User: How can a small helical binder cover exposed nonpolar side chains on a protein while also suiting the polar and charged groups around them? The target is a bacterial MoaD/ThiS family protein.

Target: MDITLKFTAQIKDVVGKASDTVTANDGTNLQQLLTNLGGIYGERFKAILFDEKGAYRHSNLIVINQSQVNYEDNVTLADGMEITLMSPISGG

Starting binder: MDLKEIFKEVSKDGSFDDPDDLEELFEEIKKDVEDSDDEEKKEEVEEISEIFKKIVKNKEKNNEEIDKETVVIFLQVIISILQS

This is the structural model for those sequences.
Amino acid sequence: MDITLKFTAQIKDVVGKASDTVTANDGTNLQQLLTNLGGIYGERFKAILFDEKGAYRHSNLIVINQSQVNYEDNVTLADGMEITLMSPISGG
Amino acid sequence: MDLKEIFKEVSKDGSFDDPDDLEELFEEIKKDVEDSDDEEKKEEVEEISEIFKKIVKNKEKNNEEIDKETVVIFLQVIISILQS
């Protein structure tokens, strides 16, 4: 399935682009996707989403199709979803 | 208007749970952005504000209140852009 990513604010600077499309296996959940994005975009991106222990930083907003979602709910993703990530924190 | 003053008021347990207060917040953001010379910052702030307005409308449609923490994070993002 294909997921569209939108990066705003400081995340855009760290990734180097405002949007991307990634392919994920059917049935992939939000938490797994975000972890996989760390492998794609590198350590600065990981540091925005997760602390040194790998715990999610609740200072970020996750928006799916105009709805704010909670990382802990770990929603199942669907083909064509648009996920927007926002952070007040700069990677640097 | 200084967005940091608005942020302080929201964080103070003030009455920022009324949709009309959010509309006033968006108008103050728009004013601060229009004073900026940076068109990329203006466009980014507008994009984020539109996303947030849709979240607020969705909450109102479901008779839900927007989480104060979500408003605080939104403001932190906006202030971060304008200061960068």
């Amino acid at each position: 399935m294909d997921i569209t990513l939108k990066f705003t604010a400081q995340i855009k600077d760290v990734v180097g682009k405002a949007s991307d499309t990634v392919t994920a296996n059917d049935g992939t959940n939000l938490q797994q996707l975000l972890t996989n994005l760390g492998g794609i975009y590198g350590e600065r991106f990981k540091a925005i989403l997760f602390d040194e222990k790998g715990a999610y930083r609740h200072s970020n907003l996750i928006v799916i199709n105009q709805s704010q979602v909670n990382y802990e709910d770990n929603v199942t993703l669907a083909d064509g979803m648009e996920i927007t990530l926002m952070s007040p924190i700069s990677g640097g | 208007m200084d967005l940091k003053e608005i942020f302080k008021e929201v964080s103070k347990d003030g009455s920022f749970d009324d949709p009309d207060d959010l509309e006033e917040l968006f108008e103050e953001i728009k004013k601060d952005v229009e004073d900026s010379d940076d068109e990329e910052k203006k466009e980014e702030v507008e994009e984020i504000s539109e996303i947030f307005k849709k979240i607020v409308k969705n909450k109102e449609k479901n008779n839900e209140e927007i989480d104060k923490e979500t408003v605080v994070i939104f403001l932190q993002v906006i202030i971060s852009i304008l200061q960068s």

Advisor: It has to fit the nonpolar surface closely without burying charges that lack partners. Every structure and binding outcome here comes from prediction, with nothing measured.

The binder starts with I48, I51 and I55 of helix 3 against target strand residues T8, V63 and M86. Helix 4 covers target L61 and the loop at S87 and P88, while binder E44 pairs with target K12.

User: What does I48Q+I55T+E69A+S84T do?

Advisor: It makes a far poorer predicted binder, with no reliable placement on the target. I48 lay against target T8 and M86, and I55 against V63 and Q68, so making both polar plausibly weakens the nonpolar face. The other two positions had little or no contact. The starting design remains the current lead.

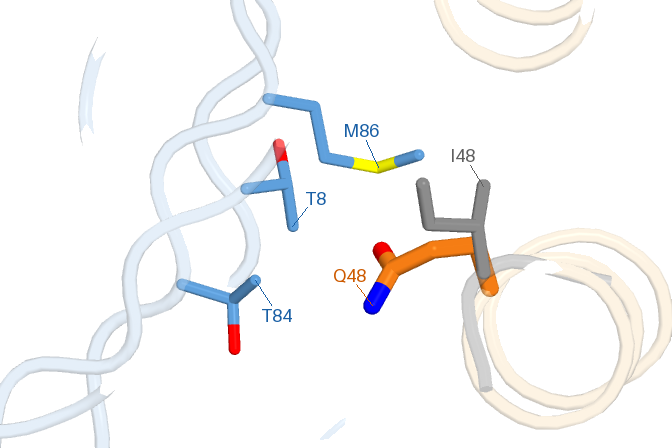
I48Q is shown near target T8, T84 and M86, with the old side chain gray, the new one orange and target residues blue. Dashes in these pictures mark polar contacts in a single prediction; some don't hold up in repeat predictions, and the text doesn't count them.

User: And E40K+E44D+I55V+T70V?

Advisor: This design is a better predicted binder and becomes the current lead. All four substitutions carry forward. In helix 3, K40 forms a salt bridge with target D13, where E40 had no lasting contact and carried the same charge as D13. D44 keeps the bridge to target K12, trading a backbone hydrogen bond to A9 for packing. V55 retains target V63, and V70 in helix 4 adds Q68 to its L61 contact. Binder E47 also engages target T8 and K12. Better charge matching may help, though no substitution is isolated.

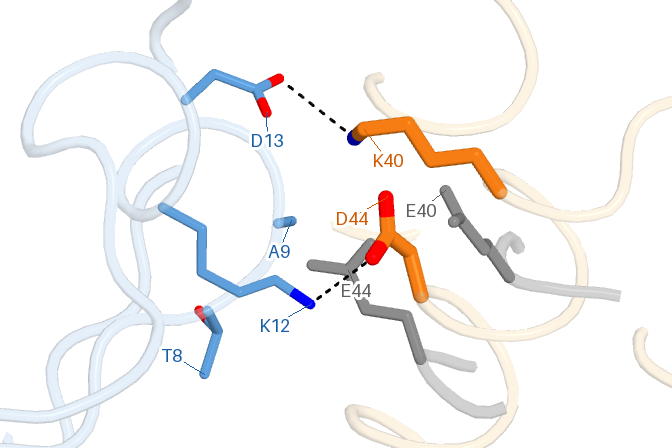
E44D and E40K are shown with target T8, A9, K12 and D13.

User: What about V55T+V77D?

Advisor: Predicted binding is far poorer, and the complex has no dependable arrangement. V55 covered target V63, and V77 in helix 4 covered S87 and P88. Threonine adds a hydroxyl and aspartate a charge, both probably costly to bury there.

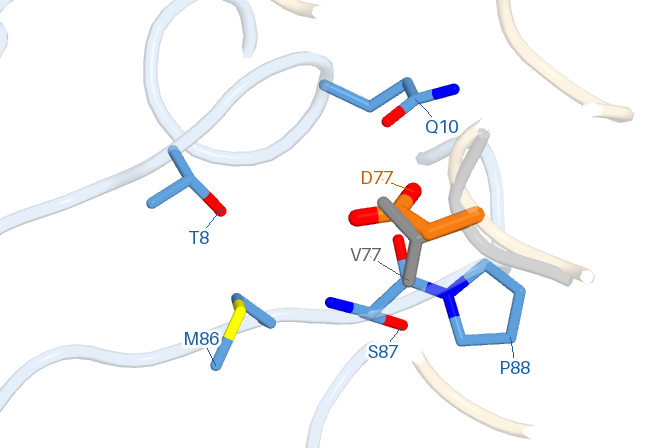
V77D, laid onto the earlier design's pose, is shown with target T8, Q10, M86, S87 and P88.

User: How does E47R+V55S+Q76M fare?

Advisor: It is a poorer predicted binder than the current lead. Reversing the charge at 47 removes the salt bridge to target K12, and arginine only grazes F7 and T8. S55 swaps packing on target V63 for a hydrogen bond to the Q68 backbone, while M76 touches P88 as glutamine did. Binder K40 also loses target D13, so weaker charge pairing may contribute.

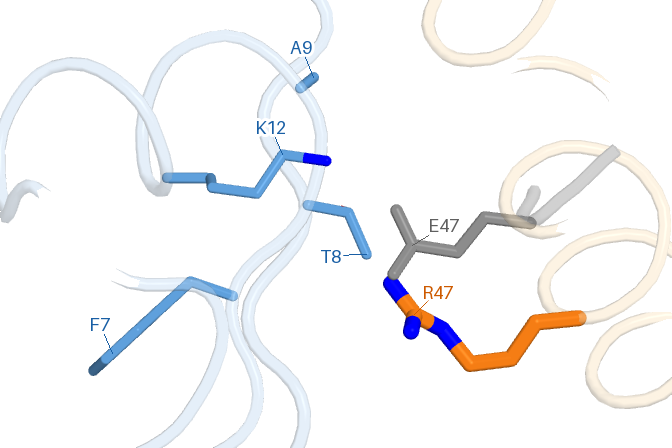
E47R is shown with target F7, T8, A9 and K12.

User: What happens with V55K+N58L+F74I+I81T?

Advisor: The result is a far poorer predicted binder whose position is uncertain. Previously V55 met target V63, N58 met Q66, F74 lay on L61 and M86, and I81 touched A9. A charge beside V63 or the loss of the aromatic ring could each disrupt packing.

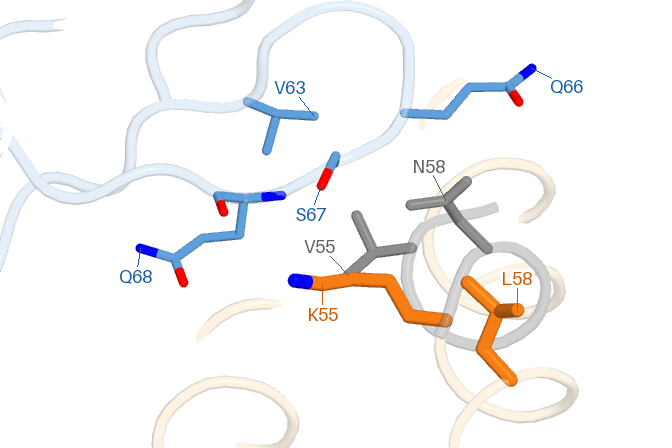
V55K and N58L are shown with target V63, Q66, S67 and Q68.

User: And D44W+E47D+F74W+V77A?

Advisor: This is a far poorer predicted binder, with no trustworthy docking. W44 cannot replace aspartate's salt bridge to target K12, and D47 shortens the other acid that reached it. Tryptophan may crowd target L61 and M86, while alanine offers less to cover P88.

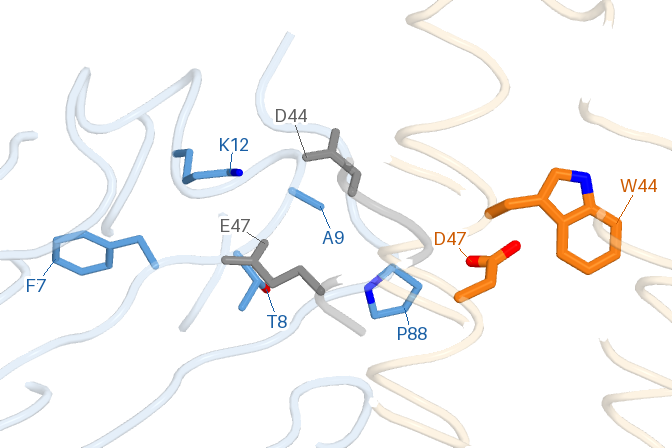
E47D and D44W, laid onto the earlier design's pose, are shown with target F7, T8, A9, K12 and P88.

User: What comes of N58T+F74L+V77Y?

Advisor: A far poorer predicted binder results, without a settled binding mode. Threonine replaces the asparagine against target Q66. Leucine lacks the flat ring that covered target L61 and M86, and tyrosine may be too large for valine's place by S87 and P88.

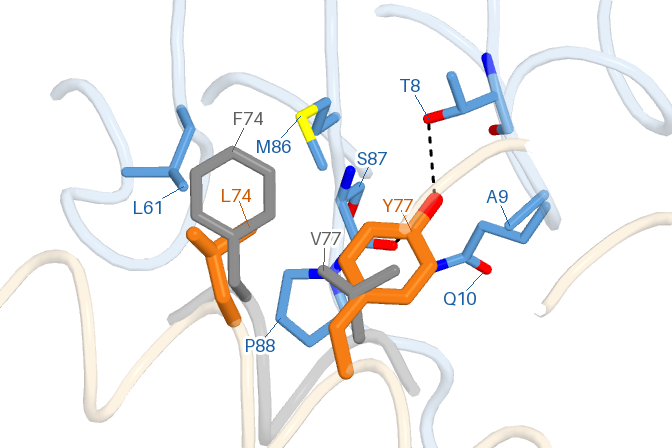
V77Y and F74L are shown with target T8, A9, Q10, L61, M86, S87 and P88.

User: How about L22V+I73K?

Advisor: The pair gives a better predicted binder, and both substitutions enter the current lead. I73 in helix 4 rested on target S59 and L61. Lysine keeps the L61 contact and hydrogen-bonds to the backbone of target H58, so its carbon chain and polar tip seem suited to this edge. Binder V70 loses target L61, and Q76 loses P88. Position 22 in helix 2 makes no lasting contact, but an indirect effect remains possible.

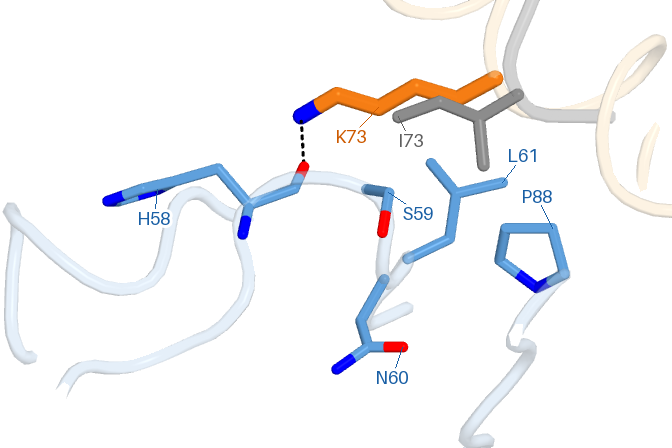
I73K is shown with target H58, S59, N60, L61 and P88.

User: What does E47D+K73G+F74M+I81D do?

Advisor: It yields a poorer predicted binder. D47 keeps target K12 but loses T8, G73 gives up the H58 hydrogen bond and scarcely reaches L61, and M74 touches M86 but not L61. D81 still meets target A9. Uncovering L61 probably hurts, as may glycine's weak preference for helices, despite a new bridge from binder E43 to target K12.

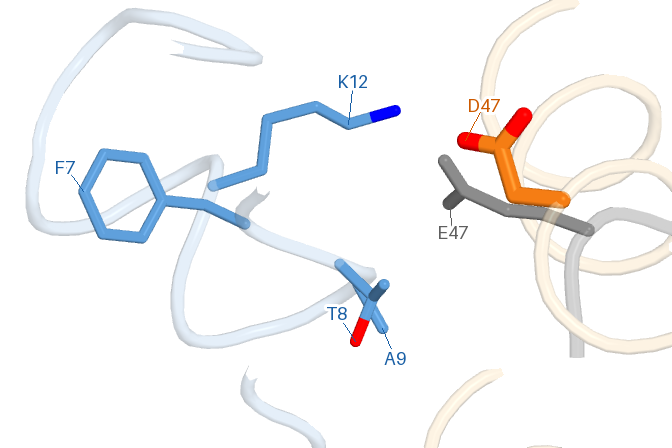
E47D is shown with target F7, T8, A9 and K12.

User: And D32M+D38N+S80A+Q83N?

Advisor: It is a comparable predicted binder, so the current lead stays. A80 in helix 4 still touches target P88 but loses serine's hydrogen bond to its backbone, which suggests that bond is dispensable. The other positions make no lasting target contact before or after.

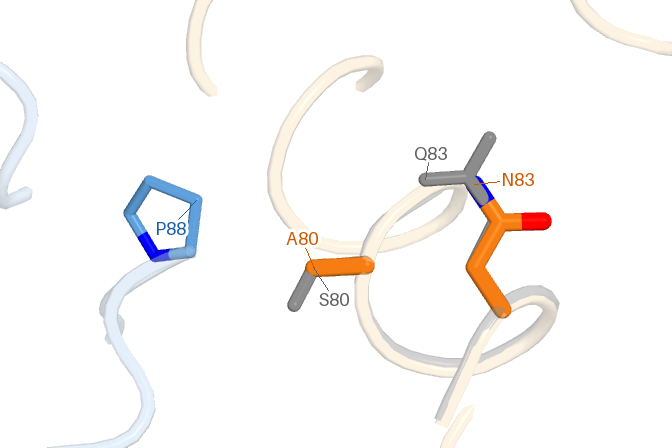
S80A and Q83N are shown with target P88.

User: Where does D44Q+I48V+I51V+V77I stand?

Advisor: It is a poorer predicted binder than the current lead. Neutral Q44 keeps target A9 but loses the K12 salt bridge. V48 and V51 both retain target M86, but V48 and binder E47 lose T8. I77 adds target L61 to valine's contacts, yet the losses along helix 3 seem to dominate.

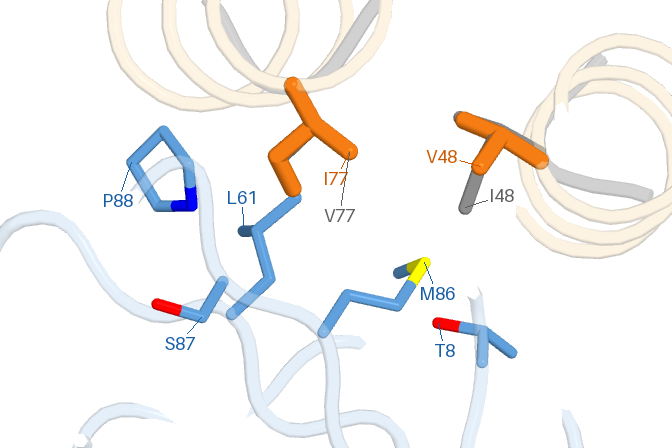
V77I and I48V are shown with target T8, L61, M86, S87 and P88.

User: What about I51L+N58S?

Advisor: Predicted binding is poorer. L51 reaches target V63 and T84 as well as M86, while S58 stays against Q66 but loses asparagine's hydrogen bond to its backbone. Binder V77 also loses target M86. Those losses may outweigh leucine's wider reach.

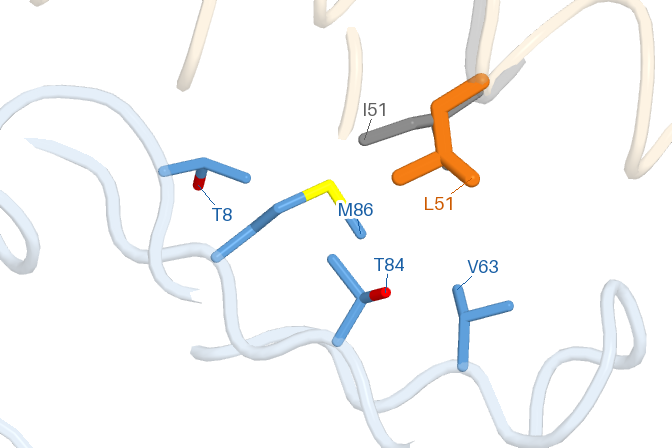
I51L is shown with target T8, V63, T84 and M86.

User: How does D67S+V77I compare?

Advisor: It is about as good a predicted binder as the current lead, which is kept. I77 adds target L61 while holding M86, S87 and P88, and loop position 67 makes no lasting contact either way. The extra carbon appears to fit without a clear benefit.

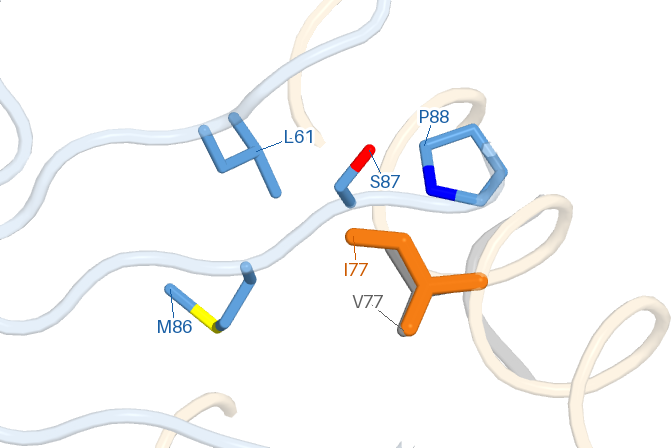
V77I is shown with target L61, M86, S87 and P88.

User: And E47D+I51H+K54Q+V70T?

Advisor: This one is a poorer predicted binder. D47 loses the bridge to target K12 and only brushes T8, suggesting that glutamate's length matters. H51 adds target T84 but puts a polar ring against M86. Q54 keeps target Q66, and T70 gains a hydrogen bond to Q68, evidently without rescuing the design.

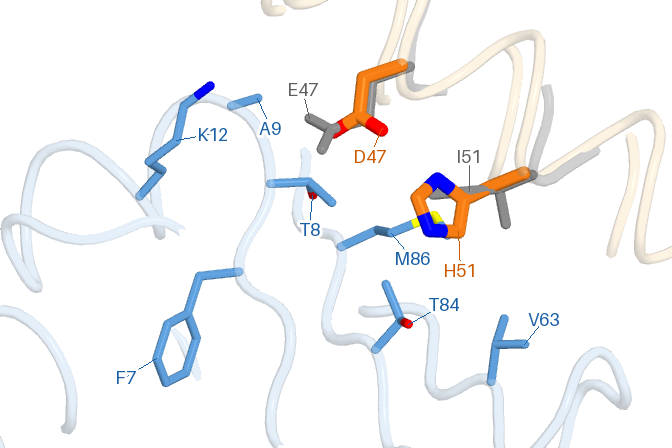
I51H and E47D are shown with target F7, T8, A9, K12, V63, T84 and M86.

User: What happens with E47A+I51F+F74N?

Advisor: The design is a far poorer predicted binder and cannot be placed reliably. Alanine removes an acid paired with target K12, phenylalanine adds bulk by M86, and asparagine puts a polar group where F74 covered L61 and M86. Any of these could be responsible.

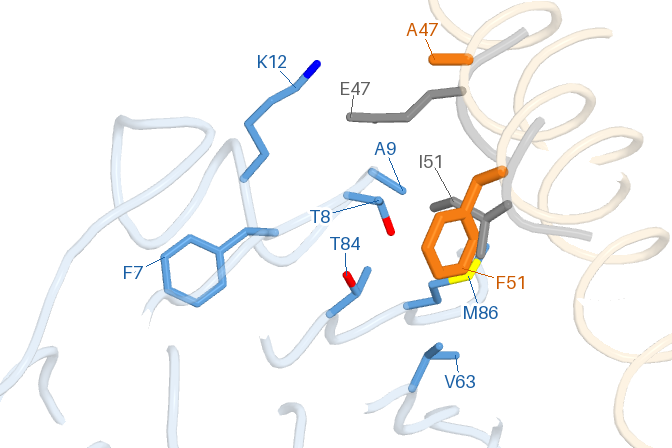
I51F and E47A are shown with target F7, T8, A9, K12, V63, T84 and M86.

User: What about D38M+K40R+V77I?

Advisor: It is a better predicted binder and becomes the current lead. R40 keeps the salt bridge to target D13 and adds a hydrogen bond to the A9 backbone, despite lying near the positive K12. I77 again adds target L61, while loop residue 38 makes no lasting contact. Since V77I brought no clear gain alongside D67S, arginine is a plausible source of the improvement, though it is not isolated.

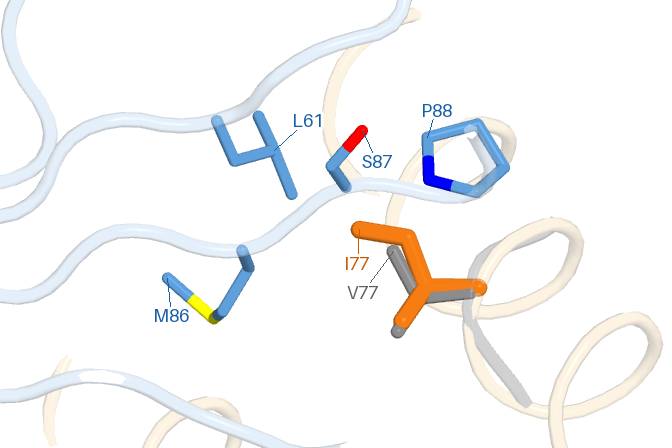
V77I is shown with target L61, M86, S87 and P88.

User: Which design is best overall?

Advisor: That last one, a far better predicted binder than the start, with a confidently modelled interface. It carries L22V+D38M+E40R+E44D+I55V+T70V+I73K+V77I.

Final binder: MDLKEIFKEVSKDGSFDDPDDVEELFEEIKKDVEDSDMERKKEDVEEISEIFKKVVKNKEKNNEEIDKEVVVKFLQIIISILQS

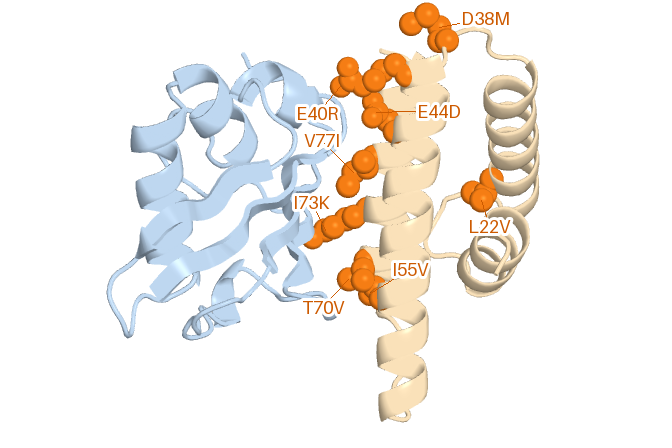
The whole final complex is shown with the target pale blue, the binder pale orange and side chains that differ from the start as orange spheres.

User: So what does this target want from a binder?

Advisor: The predictions favor a closely fitted nonpolar center: binder I48 and I51 on target M86, V55 on V63, F74 across L61 and M86, and valine or isoleucine at 77 by P88. Around it, they favor arginine or lysine at binder position 40 for target D13, D44 and E47 for K12, and K73 for the H58 backbone. Binder N58, V70 and I81 complete the rim against target Q66, Q68 and A9.

They disfavor polar groups in the center, much larger or smaller side chains at 77, and removing or shortening the acid at 47. Every design replacing I51 or F74 is also a poorer predicted binder. Because substitutions come in groups, these preferences are inferences from combinations.